Substitutions in an antibody Fv against a DUF3630 protein

Target, a DUF3630 domain-containing protein from the Rhizobium/Agrobacterium group: MTFSISKHDGRTHSLEFDETELPALREFLHSHFKEIDIQEHVIHDDVVIAGTRLLFYYEWDPCLISMDEEGGHLLDFIFTRLSAGET

Starting Fv: VH: QVQLVQSGAEVKKPGSSVKVSCKASGGSFSKYSISWVRQAPGQGLEWMGGIIPIVNLTNYAQKFQGRVTITADESTSTAYMELSSLRSEDTAVYYCARPPPGIRFNSGFAIWGQGTMVTVSS VL: DIQMTQSPSTLSASVGDRVTITCRASQSERNYLAWYQQKPGKAPKLLIYKTSELLSGVPSRFSGSGSGTEFTLTISSLQPDDFATYYCQQVVNFRLTFGGGTKVEIK

In silico complex, binder last:
Amino acid sequence: MTFSISKHDGRTHSLEFDETELPALREFLHSHFKEIDIQEHVIHDDVVIAGTRLLFYYEWDPCLISMDEEGGHLLDFIFTRLSAGET
Amino acid sequence: QVQLVQSGAEVKKPGSSVKVSCKASGGSFSKYSISWVRQAPGQGLEWMGGIIPIVNLTNYAQKFQGRVTITADESTSTAYMELSSLRSEDTAVYYCARPPPGIRFNSGFAIWGQGTMVTVSS
Amino acid sequence: DIQMTQSPSTLSASVGDRVTITCRASQSERNYLAWYQQKPGKAPKLLIYKTSELLSGVPSRFSGSGSGTEFTLTISSLQPDDFATYYCQQVVNFRLTFGGGTKVEIK
């Protein structure tokens, strides 16, 4: 499993993944967050976790991307948990 | 059928700026990234940068960092590229381009504008 | 930014020849490698994405392969329409890099 995180500015972080990792990442999110909703679309998926909006984006570099500072912190937390859960 | 239509050719003096527009028309108005690629006469393709409008994320090639600004206006389906401090070596055809609709995990540009010739001369 | 080196820069070939073009990246990354064809005065045309996937409508004589730092475009039997310049492209960390190009000429 190869995940990475990038900081683009104070609001926008991206958690990058390989396309084969998407099912596992979606399962991880559903198992670790009680208040989660993922709405699928053609080229991206909308994600809401406890009122915080994130986006799956697939065109450029596959990533889960934040839209505000709270989302950035949430992605940092998700990345830390993914790294800690790796066995 | 998605089409990208660019603004017309421009002749500029060294030290000035140019702003090229790229309007998406035809077919679906789905949200897609837009990139800018230039090609000097007789030279290869050079990616300048791009934008993901839905998250307002821009990225620029190192060579153009600080001189290029890429923006998008979703209400008019138009992207813009502004290149400042122009030099004679900036003479090129400037293209906007994007991935094909409906294919996930594809960073290749299937859809290209017609190109905008920018000539920088004294 | 990743450096992309194409070889050869120019290639002379006859109709019916098997043509192979090589693209090398300066480092191995999570690569979504694409190949383009360009004819004079026209925008580039995408042929192959994700290293080996043909875009719909691209003739089956075109194929792509490779991994890591080395990638190839192959034209199994060159046709008159295939005389053009070819470019590779990859994306790493939201930045894209084109190779320098390979011109395929008649001879």

The site spans a target loop from Tyr58 to Pro62, another from His41 to Ile43, and neighboring residues including His8, Glu19 and Asp45. Numbering is sequential along each chain. Binder residues are marked heavy-chain or light-chain, and unmarked residues are the target's. Every structure and binding verdict here comes from computation rather than experiment. The starting Fv is the first baseline.

1. Is heavy-chain p.Ile103Leu better, worse or a tie? Result: Better in predicted binding, so it becomes the baseline. This CDR-H3 position goes from no stable contact to brushing Ile43, while heavy-chain Lys31 and Asn106 gain backbone hydrogen bonds to Tyr57 and Glu59. The benefit may be indirect, through how the loops settle.

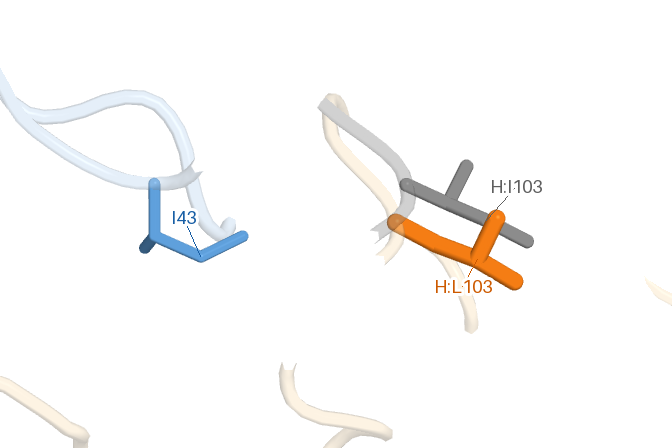
Heavy-chain p.Ile103Leu beside target Ile43, with the old side chain gray, the new one orange and the target blue. Throughout, dashed lines are the polar contacts of just the one model drawn; some don't hold up in repeat predictions, and the text doesn't count them.

2. Would you keep or drop heavy-chain p.Ser33Gly + p.Pro99Ala? Result: Drop it; predicted binding suffers. Glycine in CDR-H1 makes backbone bonds but lacks the hydroxyl that bonded to Glu59 and Trp60. Alanine in CDR-H3 retains proline's contact with Glu59 but loses Trp60. Weaker engagement of this target loop plausibly explains the decline.

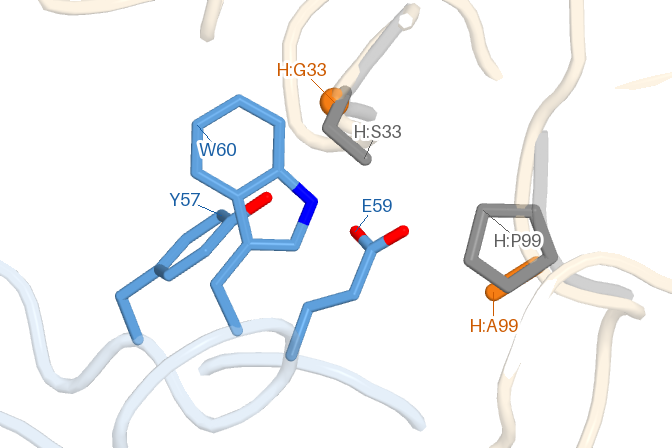
Heavy-chain p.Ser33Gly + p.Pro99Ala with target Tyr57, Glu59 and Trp60.

3. How does predicted affinity respond to heavy-chain p.Lys31Glu + light-chain p.Asn93Gly? Result: It holds about steady, and the baseline stays. Glutamate in CDR-H1 adds a hydrogen bond to His44, while glycine in CDR-L3 gives up a backbone bond to Asp61. The effects may cancel, or both may be small.

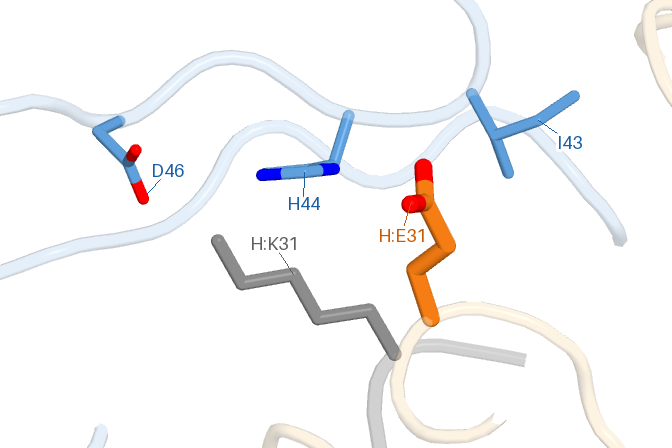
Heavy-chain p.Lys31Glu near target Ile43, His44 and Asp46.

4. Is heavy-chain p.Ser33Trp + p.Val55Asn + p.Asn106Tyr + p.Ser107Tyr better, worse or a tie? Result: Far worse in predicted binding. Tryptophan rests against Trp60 but loses serine's side-chain hydrogen bonds. Asparagine in CDR-H2 trades valine's hydrophobic contact with Ile65 for Thr12 contact and a bond to the Ser66 backbone. Heavy-chain Tyr107 takes over the Trp60 and Asp61 contacts of heavy-chain Asn106, suggesting that the added bulk rearranges CDR-H3.

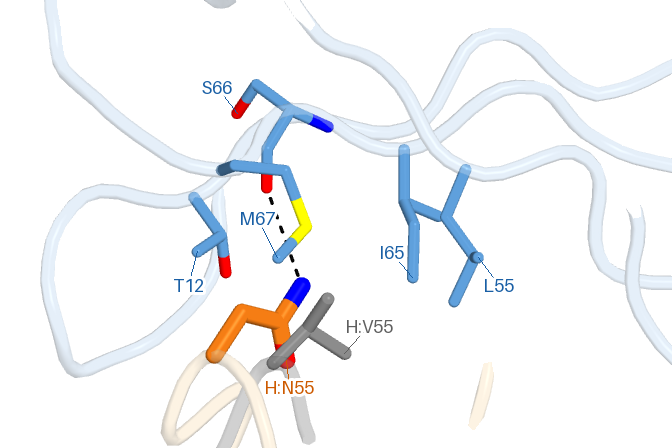
Heavy-chain p.Val55Asn among target Thr12, Ile65, Ser66 and Met67.

5. Would you keep or drop heavy-chain p.Lys31Glu + p.Pro99Ala + p.Asn106Pro + light-chain p.Val91Arg? Result: Keep it; predicted binding improves, and all four enter the baseline. Arginine in CDR-L3 preserves valine's Trp60 contact and adds a hydrogen bond to that residue's backbone, a natural role for a long donor beside an acidic loop. The new proline gives up asparagine's hydrogen bonds, lies against Ile43 and Glu59, and may stiffen CDR-H3. Glutamate keeps lysine's contacts, and alanine only grazes Glu59. Credit cannot be divided, but alanine's presence here casts suspicion on the glycine in variant 2.

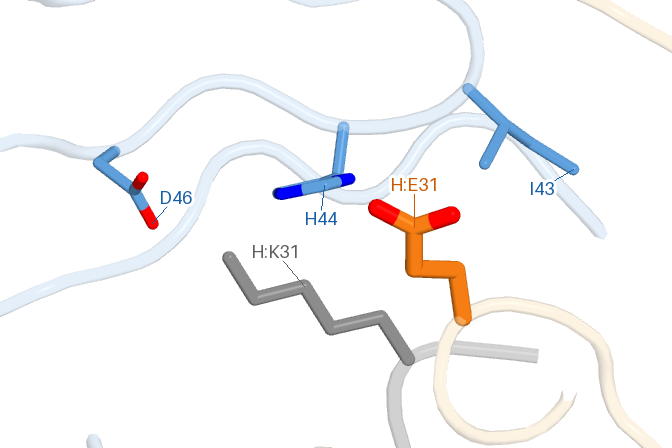
Heavy-chain p.Lys31Glu alongside target Ile43, His44 and Asp46.

6. What happens to predicted affinity with heavy-chain p.Tyr32Phe + p.Val55Leu + p.Asn59Arg + p.Arg104Gly? Result: It falls sharply. Phenylalanine still meets Ile43, leucine adds contact with target Leu55, and the new arginine bonds to His8. Glycine, however, erases a CDR-H3 salt bridge to Asp45 and hydrogen bonds to Tyr58 and the backbone of His41 and Val42. That loss is the likeliest cause.

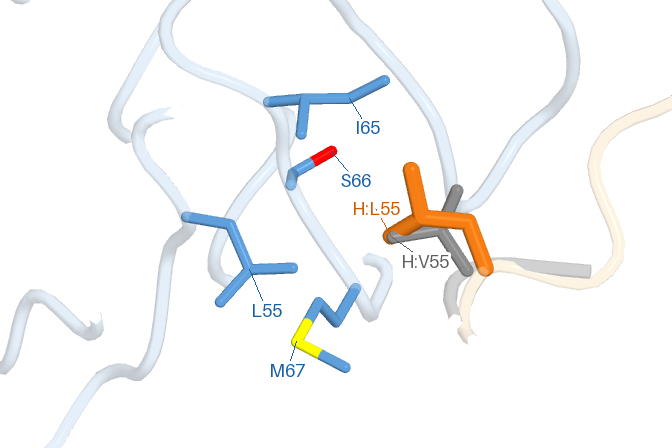
Heavy-chain p.Val55Leu with target Leu55, Ile65 and Met67.

7. Is heavy-chain p.Arg104Met + light-chain p.Phe94Ile better, worse or a tie? Result: Much worse, by prediction. Methionine lies against Tyr58 but cannot reproduce arginine's polar bonds. In CDR-L3, phenylalanine touched His8, Ser14, Glu16, Trp60, Asp61 and Cys63, whereas the smaller isoleucine retains only Trp60. Either loss could account for the decline.

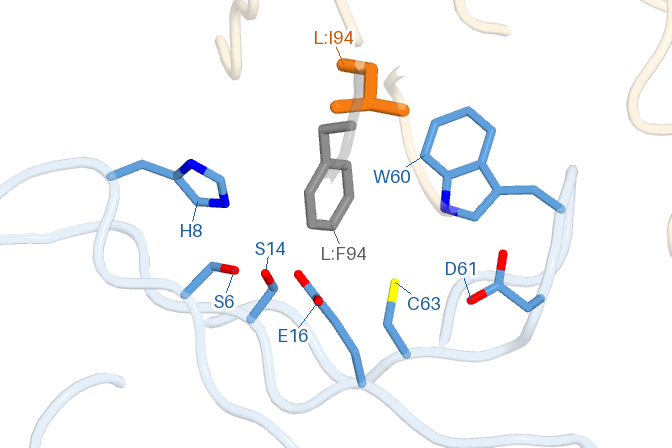
Light-chain p.Phe94Ile with target His8, Ser14, Glu16, Trp60, Asp61 and Cys63.

8. Would you keep or drop heavy-chain p.Gly102Phe? Result: Either way; predicted binding hardly shifts, so glycine stays. It skims Val42, and the added ring finds no lasting partner. This part of CDR-H3 apparently tolerates bulk without profiting from it.

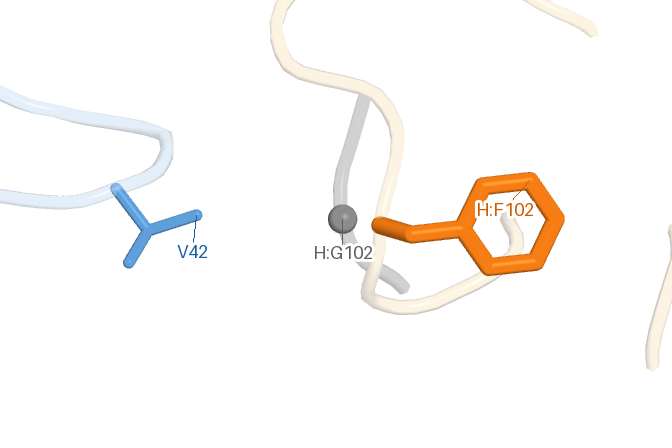
Heavy-chain p.Gly102Phe near target Val42.

9. How does predicted affinity change with heavy-chain p.Leu57Pro? Result: It falls. Leucine in CDR-H2 rests on His8 and Thr12, while proline merely brushes Asp9. Proline probably lacks the reach to cover this patch and may also distort the loop.

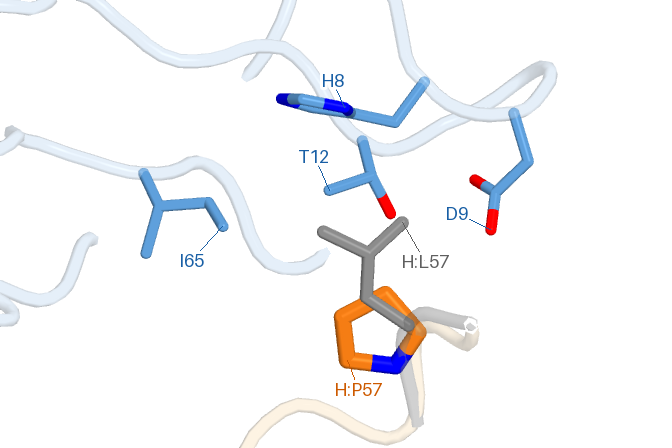
Heavy-chain p.Leu57Pro with target His8, Asp9 and Thr12.

10. Is heavy-chain p.Arg104Leu + light-chain p.Phe94Lys better, worse or a tie? Result: Far worse in predicted binding. Leucine, like methionine, keeps only the packing against Tyr58. Lysine forms a salt bridge with Glu16 and still holds Trp60 and Asp61, but loses His8, Ser14 and Cys63. The new charge pair does not rescue the combined losses.

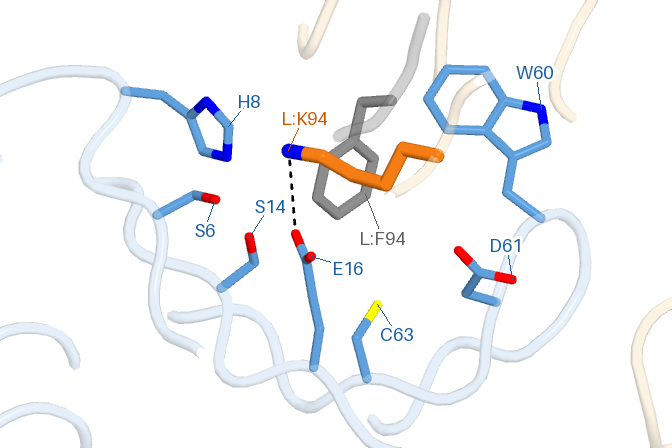
Light-chain p.Phe94Lys with target His8, Glu16, Trp60 and Asp61.

11. Would you keep or drop heavy-chain p.Ser33Lys + p.Ile52Pro + p.Ala99Val + p.Gly102Ser? Result: Drop it; predicted binding suffers badly. The variant cannot be placed reliably on the target, so its contacts are unknown. The baseline's heavy-chain Ser33 bonds to Tyr57, Glu59 and Trp60, and heavy-chain Ile52 nestles against Tyr57 and Trp60; the other two positions make only glancing contact. A long lysine and a rigid proline could disrupt that close fit.

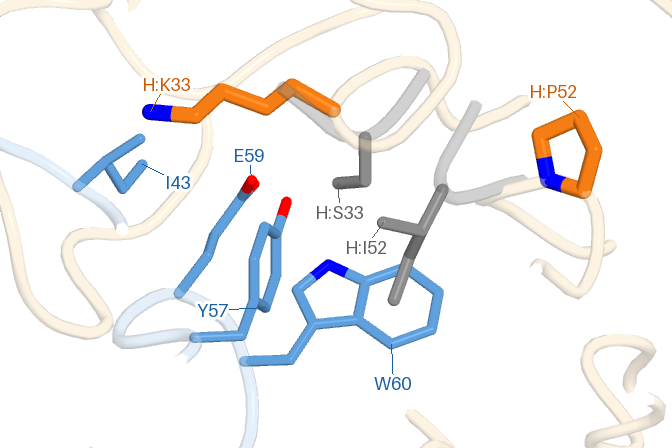
Heavy-chain p.Ser33Lys + p.Ile52Pro laid onto the baseline's pose, near target Tyr57, Glu59 and Trp60.

12. What does heavy-chain p.Tyr32Trp + p.Gly50Asp do to predicted affinity? Result: It lowers it. Tryptophan keeps tyrosine's Ile43 contact and adds Glu59. Aspartate in CDR-H2 finds no stable partner where glycine grazed Trp60, and heavy-chain Ser33 and Asn59 stop packing on that residue. An unpaired negative charge near an acidic loop may be the problem.

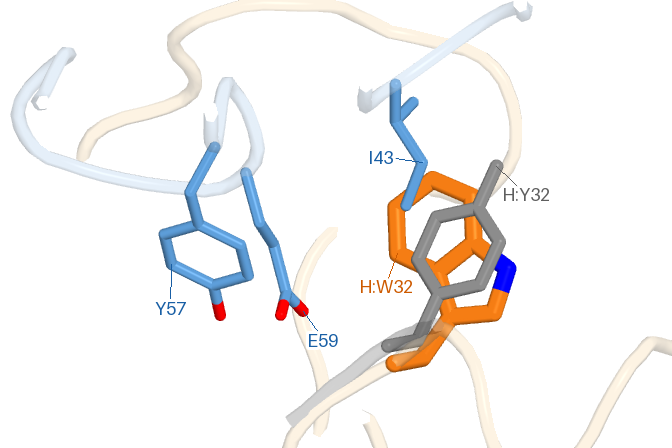
Heavy-chain p.Tyr32Trp with target Ile43, Tyr57 and Glu59.

13. Is light-chain p.Arg30Tyr better, worse or a tie? Result: A predicted tie, so arginine stays. Tyrosine in CDR-L1 loses hydrogen bonds to Thr2, contact with Phe17 and a salt bridge to Glu21, and replaces none of them. Those interactions apparently contribute little, perhaps because they are exposed to water.

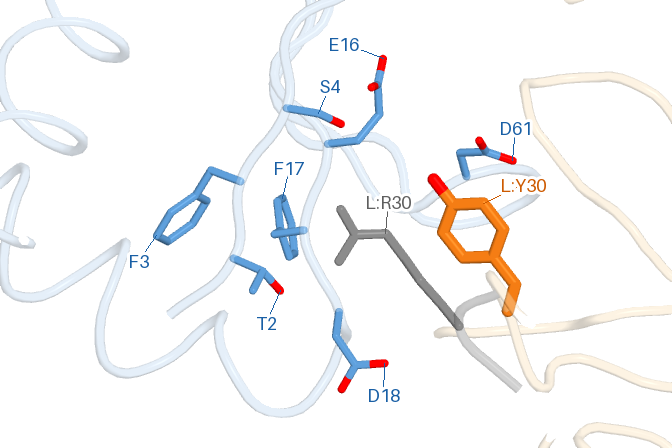
Light-chain p.Arg30Tyr near target Thr2, Phe17 and Asp18.

14. Would you keep or drop heavy-chain p.Leu57Phe + light-chain p.Val92Lys? Result: Keep it; predicted binding improves, and both join the baseline. Phenylalanine preserves leucine's His8 and Thr12 contacts and extends to Trp60. Lysine in CDR-L3, like valine, only skims Asp61, although its charge could suit the acidic surroundings. The contacts point toward the ring, but neither substitution is tested alone.

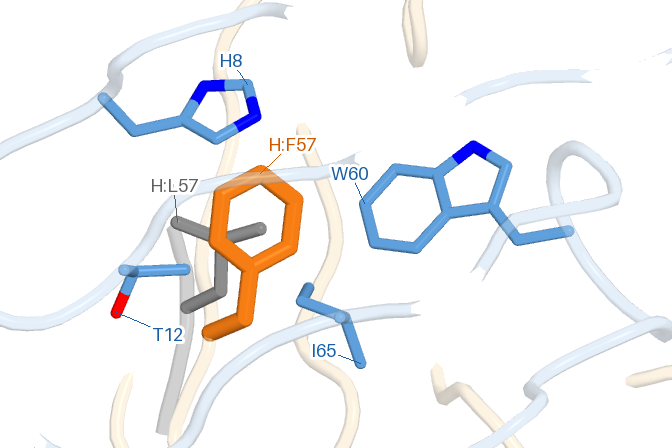
Heavy-chain p.Leu57Phe with target His8, Thr12 and Trp60.

15. How does predicted affinity respond to heavy-chain p.Glu31Ile + p.Ser33Asn + p.Phe57Ile + light-chain p.Tyr32Arg? Result: It falls, and the baseline stays. Heavy-chain Ile31 gains packing on Leu55 and Tyr57 but loses the His44 hydrogen bond. Asparagine touches Trp60 but lacks serine's side-chain bond to Glu59. Heavy-chain Ile57 exchanges Trp60 for Ile65, and arginine in CDR-L1 turns a Glu19 hydrogen bond into a salt bridge. These mixed trades reveal no single cause.

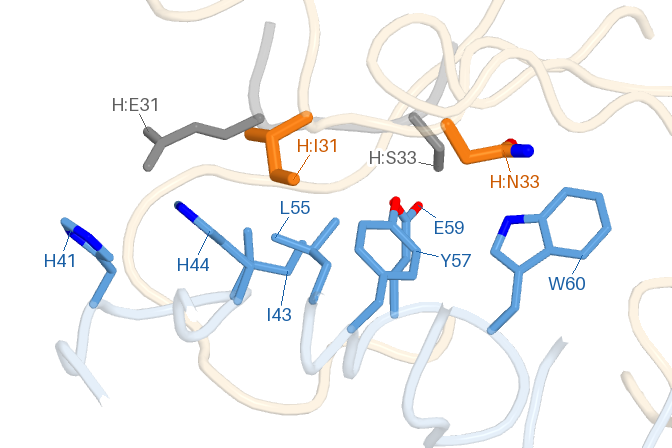
Heavy-chain p.Glu31Ile + p.Ser33Asn with target His44, Leu55, Tyr57, Glu59 and Trp60.

The best design is variant 14, predicted to bind far better than the start, with a confidently modelled interface. It carries heavy-chain p.Lys31Glu + p.Leu57Phe + p.Pro99Ala + p.Ile103Leu + p.Asn106Pro and light-chain p.Val91Arg + p.Val92Lys.

Final Fv: VH: QVQLVQSGAEVKKPGSSVKVSCKASGGSFSEYSISWVRQAPGQGLEWMGGIIPIVNFTNYAQKFQGRVTITADESTSTAYMELSSLRSEDTAVYYCARAPPGLRFPSGFAIWGQGTMVTVSS VL: DIQMTQSPSTLSASVGDRVTITCRASQSERNYLAWYQQKPGKAPKLLIYKTSELLSGVPSRFSGSGSGTEFTLTISSLQPDDFATYYCQQRKNFRLTFGGGTKVEIK

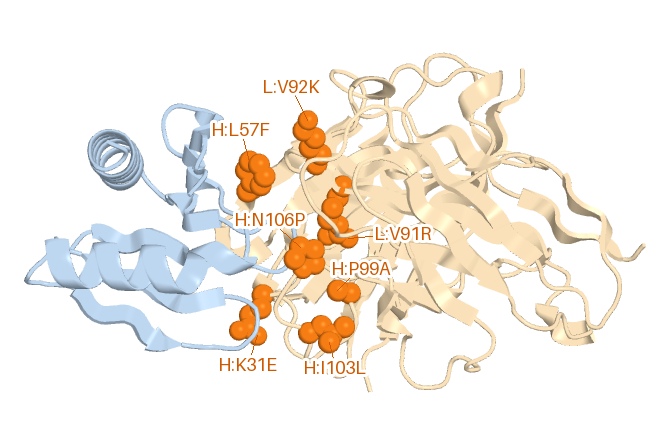
The final complex, with the target pale blue, the binder pale orange and the substituted side chains as orange spheres.

What does this target want from a binder? The predictions favor surrounding Trp60 with hydrophobic side chains, including heavy-chain Ile52 and Phe57 and light-chain Phe94 and Leu96. The aromatic rings among these also reach His8. Around them, the predictions favor well-placed hydrogen-bond donors: the small heavy-chain Ser33 for Glu59, light-chain Arg91 for the backbone of that target loop, and heavy-chain Arg104 for Asp45 and Tyr58.

Every variant replacing heavy-chain Ser33 or Arg104, or light-chain Phe94, fares worse in prediction, although always alongside other substitutions. Those replacements look best avoided, as do proline at heavy-chain 57 and, less certainly, aspartate at heavy-chain 50. Heavy-chain 102 and light-chain 30 each accept an aromatic residue with no clear predicted gain or loss.